# Mutating a minibinder against an Immunity protein 30 domain-containing protein

The target is an Immunity protein 30 domain-containing protein from Flavobacterium.

Target sequence: MSDQIASLKKYIESNLDESGDFWEYIIRHDVIDFISNLDQKDSENFSIEILNWNENILYRLADEILFSKNEYIDKDYLYCFIFLKTYDTEYLDYLSQNLFSCFNDLNLEKIPLDFFLQMKEKIERFYIIKNGKENVNDFTRSLNDIINQKMKKI

Starting binder: MTKEERLKEEDEELFRRAYAEKSDLLGRLSESDSEEEYIALREEILEVSRIYAKEYLELRREQ

Nothing here is measured: all structures and binding effects are computational predictions.

## Step 1: L26Q and A53V

On the binder's first helix, Leu26 rests against the target's Leu117 and Gln118; on the second, Ala53 meets the target's Leu51, Tyr77 and Phe81. The variant is predicted to bind far more weakly than its parent, the best design so far and for now the starting binder. No reliable pose emerges. Glutamine may be too polar, or valine too bulky.

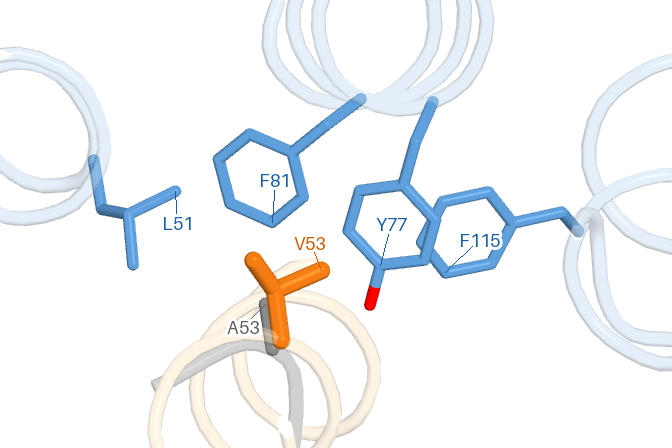
A53V overlaid on the parent's pose near Leu51, Tyr77 and Phe81, with the old side chain gray, the new one orange and target residues blue. Each close-up shows one of several predicted models, with close polar atoms joined by dashes; a bond that most other predictions lack is treated as absent in the text.

## Step 2: Y19D and Y38V

Binder Tyr19 covers the target's Leu113, Leu117 and Ile154, while Tyr38 leans on target Arg125. The predicted outcome is a large loss of affinity. The model cannot place this variant confidently. Two broad rings are gone, and aspartate probably suits that hydrophobic patch poorly.

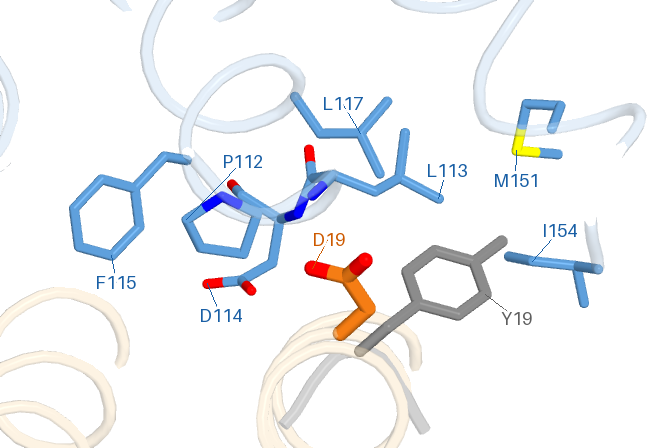
Y19D overlaid on the parent's pose near target Leu113, Leu117 and Ile154.

## Step 3: K8Q and L46G

Binder Lys8 forms a salt bridge with target Glu109, and Leu46 lies against target Lys85. The variant is predicted to be a worse binder than the parent. Neither new residue holds a steady contact. I suspect glycine, which removes packing surface and tends to destabilize helices, though the mutations are not separated.

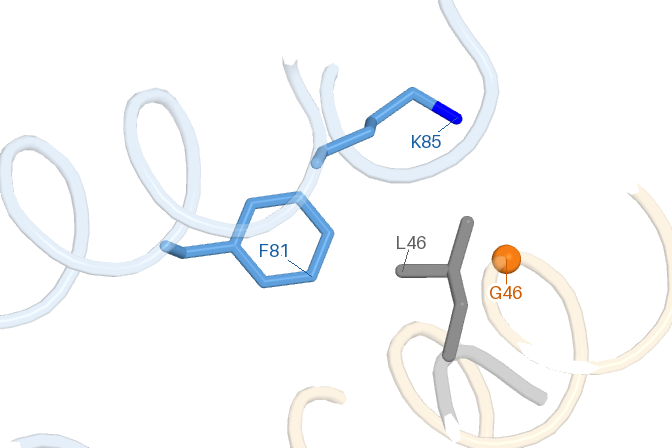
L46G beside target Phe81 and Lys85.

## Step 4: R42F and L57K

On the second helix, Arg42 touches the target's Tyr87, and Leu57 sits against its Ser47, Ile48 and Leu51. The pair is a large predicted loss for binding. With no trustworthy pose, I can only infer that phenylalanine crowds its site or that lysine brings charge to a largely nonpolar one.

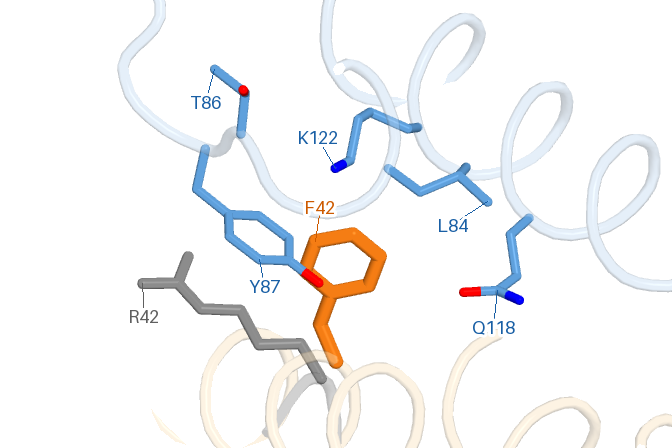
R42F overlaid on the parent's pose near target Tyr87, Gln118 and Lys122.

## Step 5: Y38R and E58S

Binder Tyr38 contacts target Arg125, and Glu58 contacts target Ile48. The variant is expected to show much weaker binding than the parent. The complex is not modelled with confidence. Arginine would put a positive charge beside the target's own arginine, although losing the ring may matter as much.

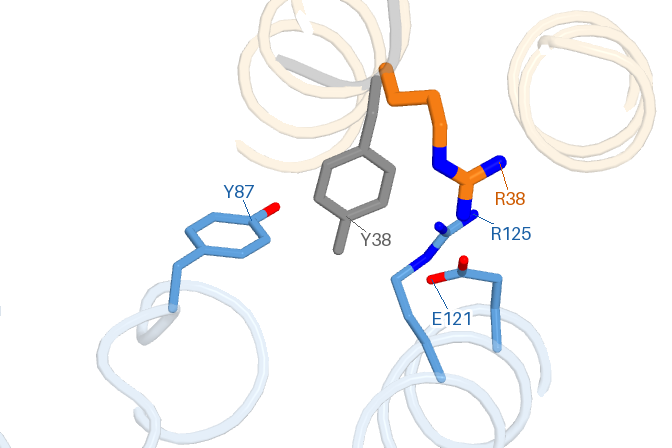
Y38R overlaid on the parent's pose near target Tyr87, Glu121 and Arg125.

## Step 6: R42S and L57F

Binder Arg42 lies against the target's Tyr87, and Leu57 against its Ser47, Ile48 and Leu51. The prediction is a gain of affinity, and this variant becomes the parent.

Ser42 hydrogen-bonds to the target's Tyr87 and Gln118. Phe57 keeps target Ser47 and Ile48 and trades Leu51 for Tyr77 and Leu78. A small hydroxyl probably fits the first site better, and a ring may fill the second more fully, but the credit cannot be divided.

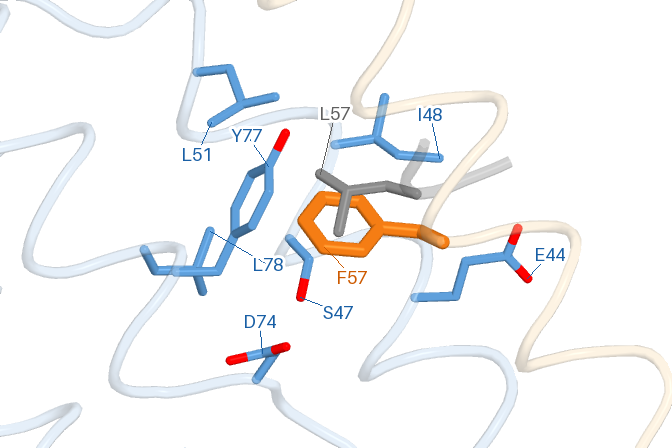
L57F among target Ser47, Ile48, Tyr77 and Leu78.

## Step 7: S30M and Y38K

Binder Ser30 only grazes the target's Glu121 and Arg125, while Tyr38 now nestles among its Tyr87, Glu121, Lys122, Arg125 and Phe126. The variant is modelled as a far worse binder than the parent. No convincing pose results. Every Tyr38 replacement so far has gone this way, suggesting the ring matters, though each came with another mutation.

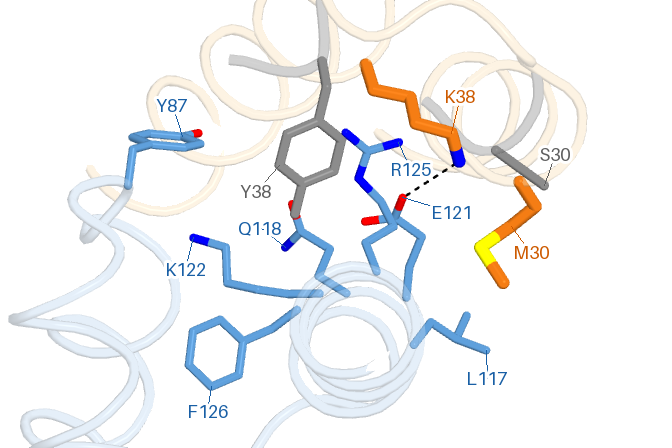
Y38K and S30M near target Tyr87, Glu121, Lys122 and Arg125.

## Step 8: F15L and Y19H

On the first helix, Phe15 touches the target's Tyr77 and Pro112, and Tyr19 its Leu113 and Leu117. Together the mutations are a heavy computed loss for binding. Leu15 keeps only target Pro112, and His19 only target Leu113. The smaller side chains apparently leave this hydrophobic surface poorly covered.

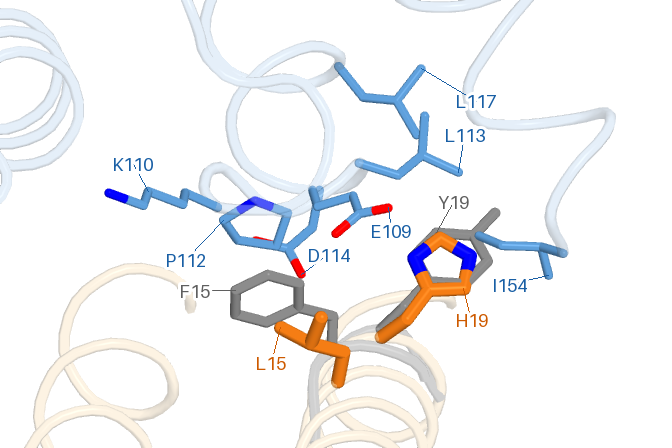
Y19H and F15L near target Pro112, Leu113 and Leu117.

## Step 9: L29I and S32R

Binder Leu29 packs against target Glu121, and its backbone hydrogen-bonds to target Arg125. Ser32, in the loop, holds that same arginine through backbone and side chain. The variant is predicted to show far weaker binding than the parent. Ile29 hardly reaches either target residue, and Arg32 retains only the backbone bond. Loosening this grip on target Arg125, while adding a like charge, is the likely cost.

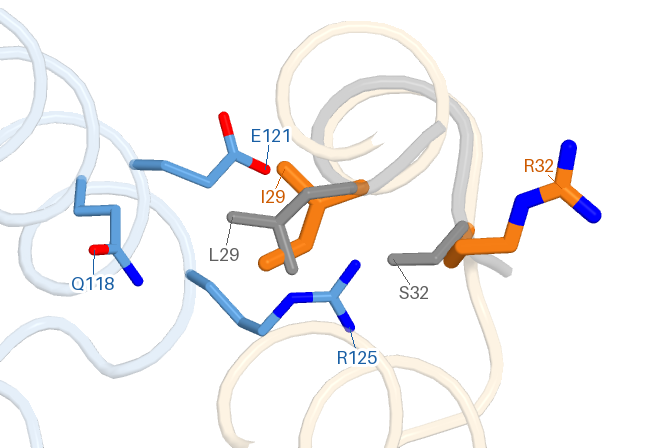
L29I and S32R near target Glu121 and Arg125.

## Step 10: K22E and Y56A

Binder Lys22 makes a salt bridge to target Asp114; Tyr56 hydrogen-bonds to target Asp74 and packs against target Tyr77. Predicted affinity drops sharply. The binder's placement becomes uncertain. Glutamate would face a like charge, and alanine offers neither ring nor hydroxyl, so either could be responsible.

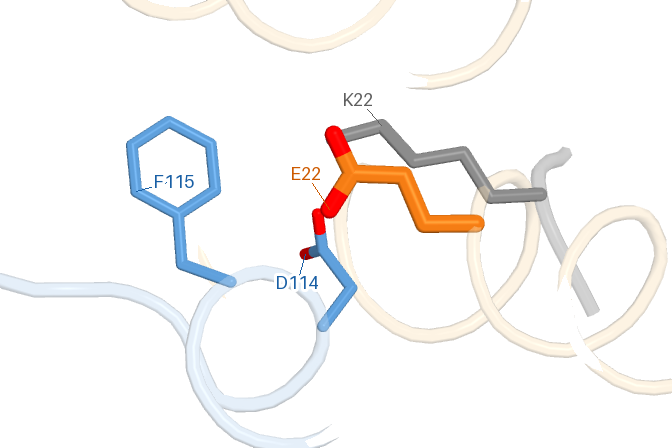
K22E overlaid on the parent's pose near target Asp114 and Phe115.

## Step 11: I45L and L46M

Midway along the second helix, Ile45 touches the target's Gln118, and Leu46 its Phe81, Leu84 and Lys85. The variant is predicted to be about as good a binder as the parent, which stays. Both new residues keep the same partners, so these sites seem to tolerate similarly sized hydrophobic side chains.

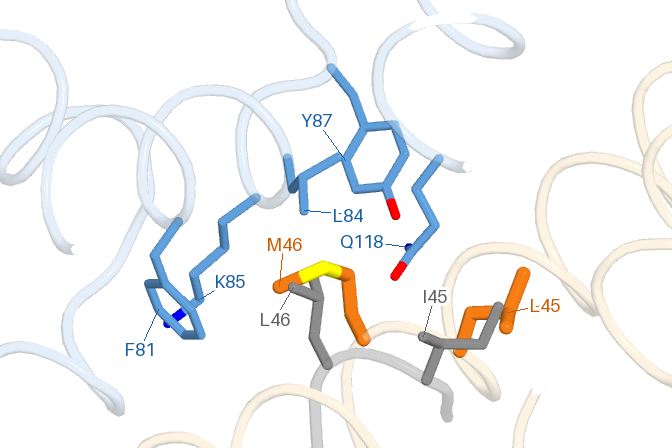
L46M and I45L near target Phe81, Leu84, Lys85 and Gln118.

## Step 12: K8M and E58A

Binder Lys8 pairs with target Glu109, while Glu58 now sits close to the like-charged target Glu44. This is a predicted gain for binding, and the variant is carried forward as the parent.

Met8 makes no lasting contact, so that salt bridge looks dispensable. Ala58 just brushes target Glu44, and binder Arg60 and Arg61 pick up the target's Lys110 and Gln40, respectively. Relief of repulsion is the plausible explanation, though E58A is not tested alone.

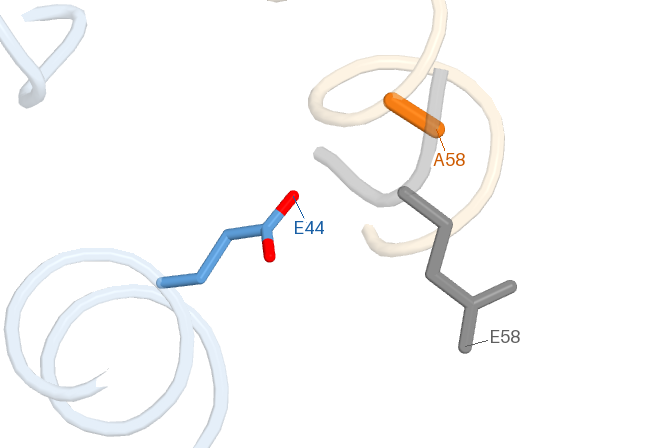
E58A beside target Glu44.

## Step 13: I39R and Y56K

Binder Ile39 rests on target Tyr87. Tyr56 packs against the target's Asp74 and Tyr77, hydrogen-bonding to Asp74 and the backbone of Lys110. The variant is expected to show weaker binding than the parent. Arg39 still touches target Tyr87, and Lys56 forms a salt bridge with target Asp74, but the backbone bond goes, as does binder Glu43's salt bridge to target Lys85. The new ion pair apparently cannot compensate.

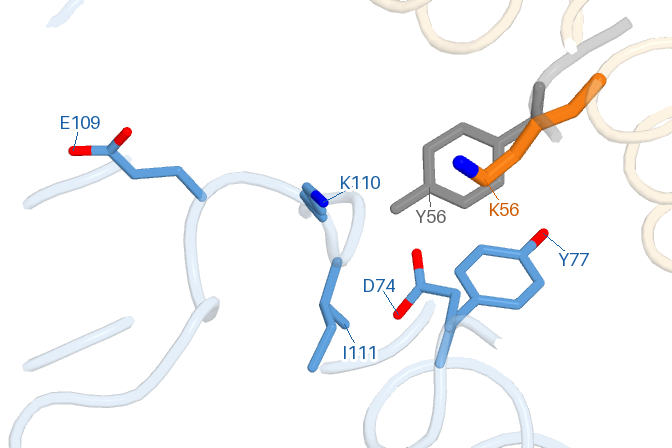
Y56K near target Asp74, Tyr77 and Lys110.

## Step 14: S30A and S49Q

Binder Ser30 skims the target's Glu121 and Arg125, and Ser49 touches its Phe115. Predicted affinity is essentially unchanged, and the parent is kept. Ala30 remains peripheral, while Gln49 also reaches the target's Tyr77 and Phe81. Binder Tyr19 slips off the target's Leu113 and Leu117, perhaps cancelling any benefit.

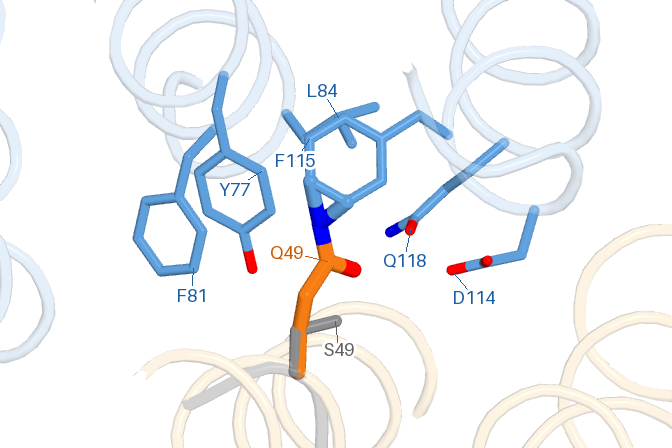
S49Q near target Tyr77, Phe81 and Phe115.

## Step 15: K22R and E43D

Binder Lys22 pairs with target Asp114; Glu43 pairs with target Lys85 and hydrogen-bonds to target Tyr87. The variant is computed to be a worse binder than the parent. Arg22 preserves its salt bridge, but Asp43 holds only target Tyr87, probably being too short to reach the lysine. Binder Tyr19 also leaves its hydrophobic patch.

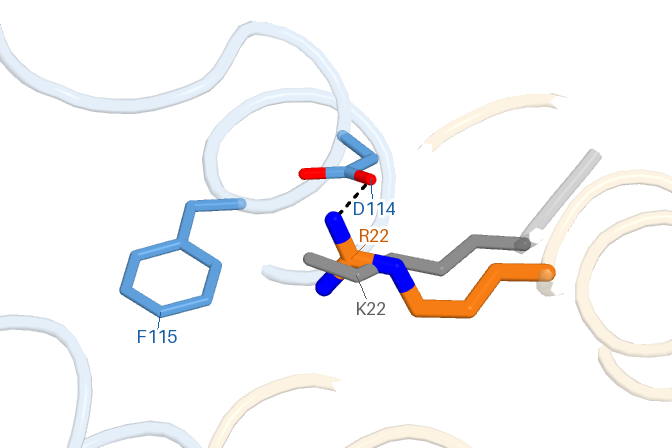
K22R beside target Asp114 and Phe115.

## Step 16: K22I and I39R

Binder Lys22 bridges to target Asp114, and Ile39 contacts target Tyr87. The combination is a large predicted loss for binding. Both replacements still touch their partners, but isoleucine cannot form the salt bridge, and binder Ser42 loses its bond to target Gln118. The uncompensated aspartate is a likely cost, though I39R also featured in the predicted loss of step 13.

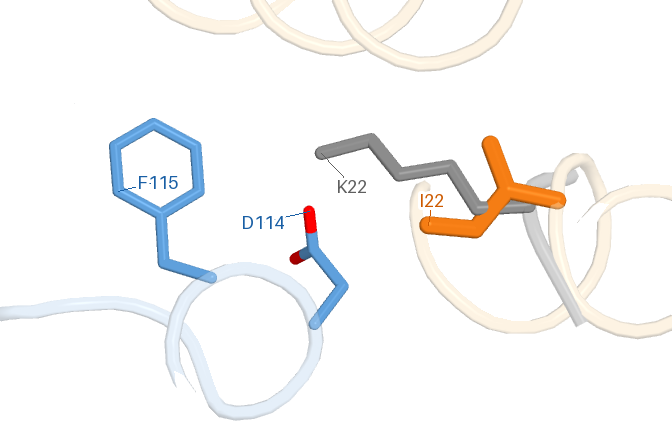
K22I beside target Asp114 and Phe115.

## Step 17: Y19A and L46Q

Binder Tyr19 covers the target's Leu113, Leu117 and Ile154, and Leu46 its Phe81, Leu84 and Lys85. The variant is predicted to bind more weakly than the parent. Ala19 makes no steady contact. Gln46 gains a hydrogen bond to target Gln118 but, of its old partners, keeps only Leu84. That bond probably cannot repay the lost hydrophobic packing.

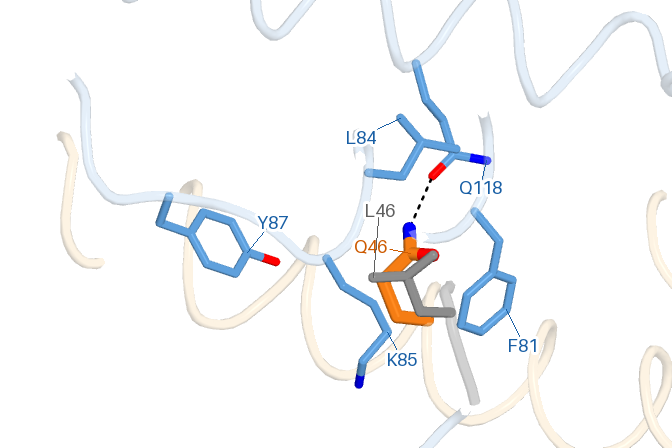
L46Q near target Phe81, Leu84, Lys85 and Gln118.

## The design with K8M, R42S, L57F and E58A

The best design is that of step 12, which includes the mutations of step 6. It is predicted to bind far better than the starting binder, with a confidently modelled interface.

Final binder: MTKEERLMEEDEELFRRAYAEKSDLLGRLSESDSEEEYIALSEEILEVSRIYAKEYFALRREQ

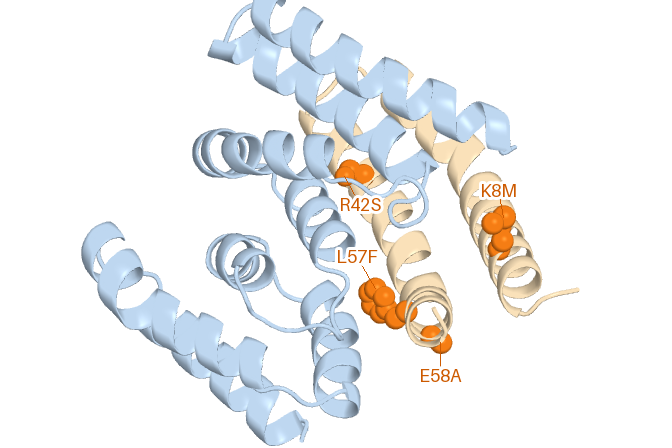
The final complex, with the target pale blue, the binder pale orange and side chains that differ from the start as orange spheres.

## What this target wants

Since mutations came in pairs, these preferences are inferences. The predictions favor aromatic binder residues at several sites: Phe15 on the target's Pro112, Tyr19 across its Leu113, Leu117 and Ile154, Tyr38 against its Tyr87, Lys122 and Arg125, Tyr56 at its Asp74 and Tyr77, and Phe57 against its Ser47, Ile48 and Tyr77. Binder position 46 takes leucine or methionine, and the models favor leaving Leu26, Ile39 and Ala53 alone.

The favored polar contacts are binder Lys22 to target Asp114, Glu43 to target Lys85, a small Ser42 bonding to the target's Tyr87 and Gln118, and Ser32 with the Leu29 backbone holding target Arg125. Binder positions 8, 30, 45 and 49 look more forgiving.

The predictions argue against shrinking the aromatic residues, putting polar side chains on hydrophobic patches, adding positive charge near target Arg125, or placing acids opposite the target's Asp114 and Glu44.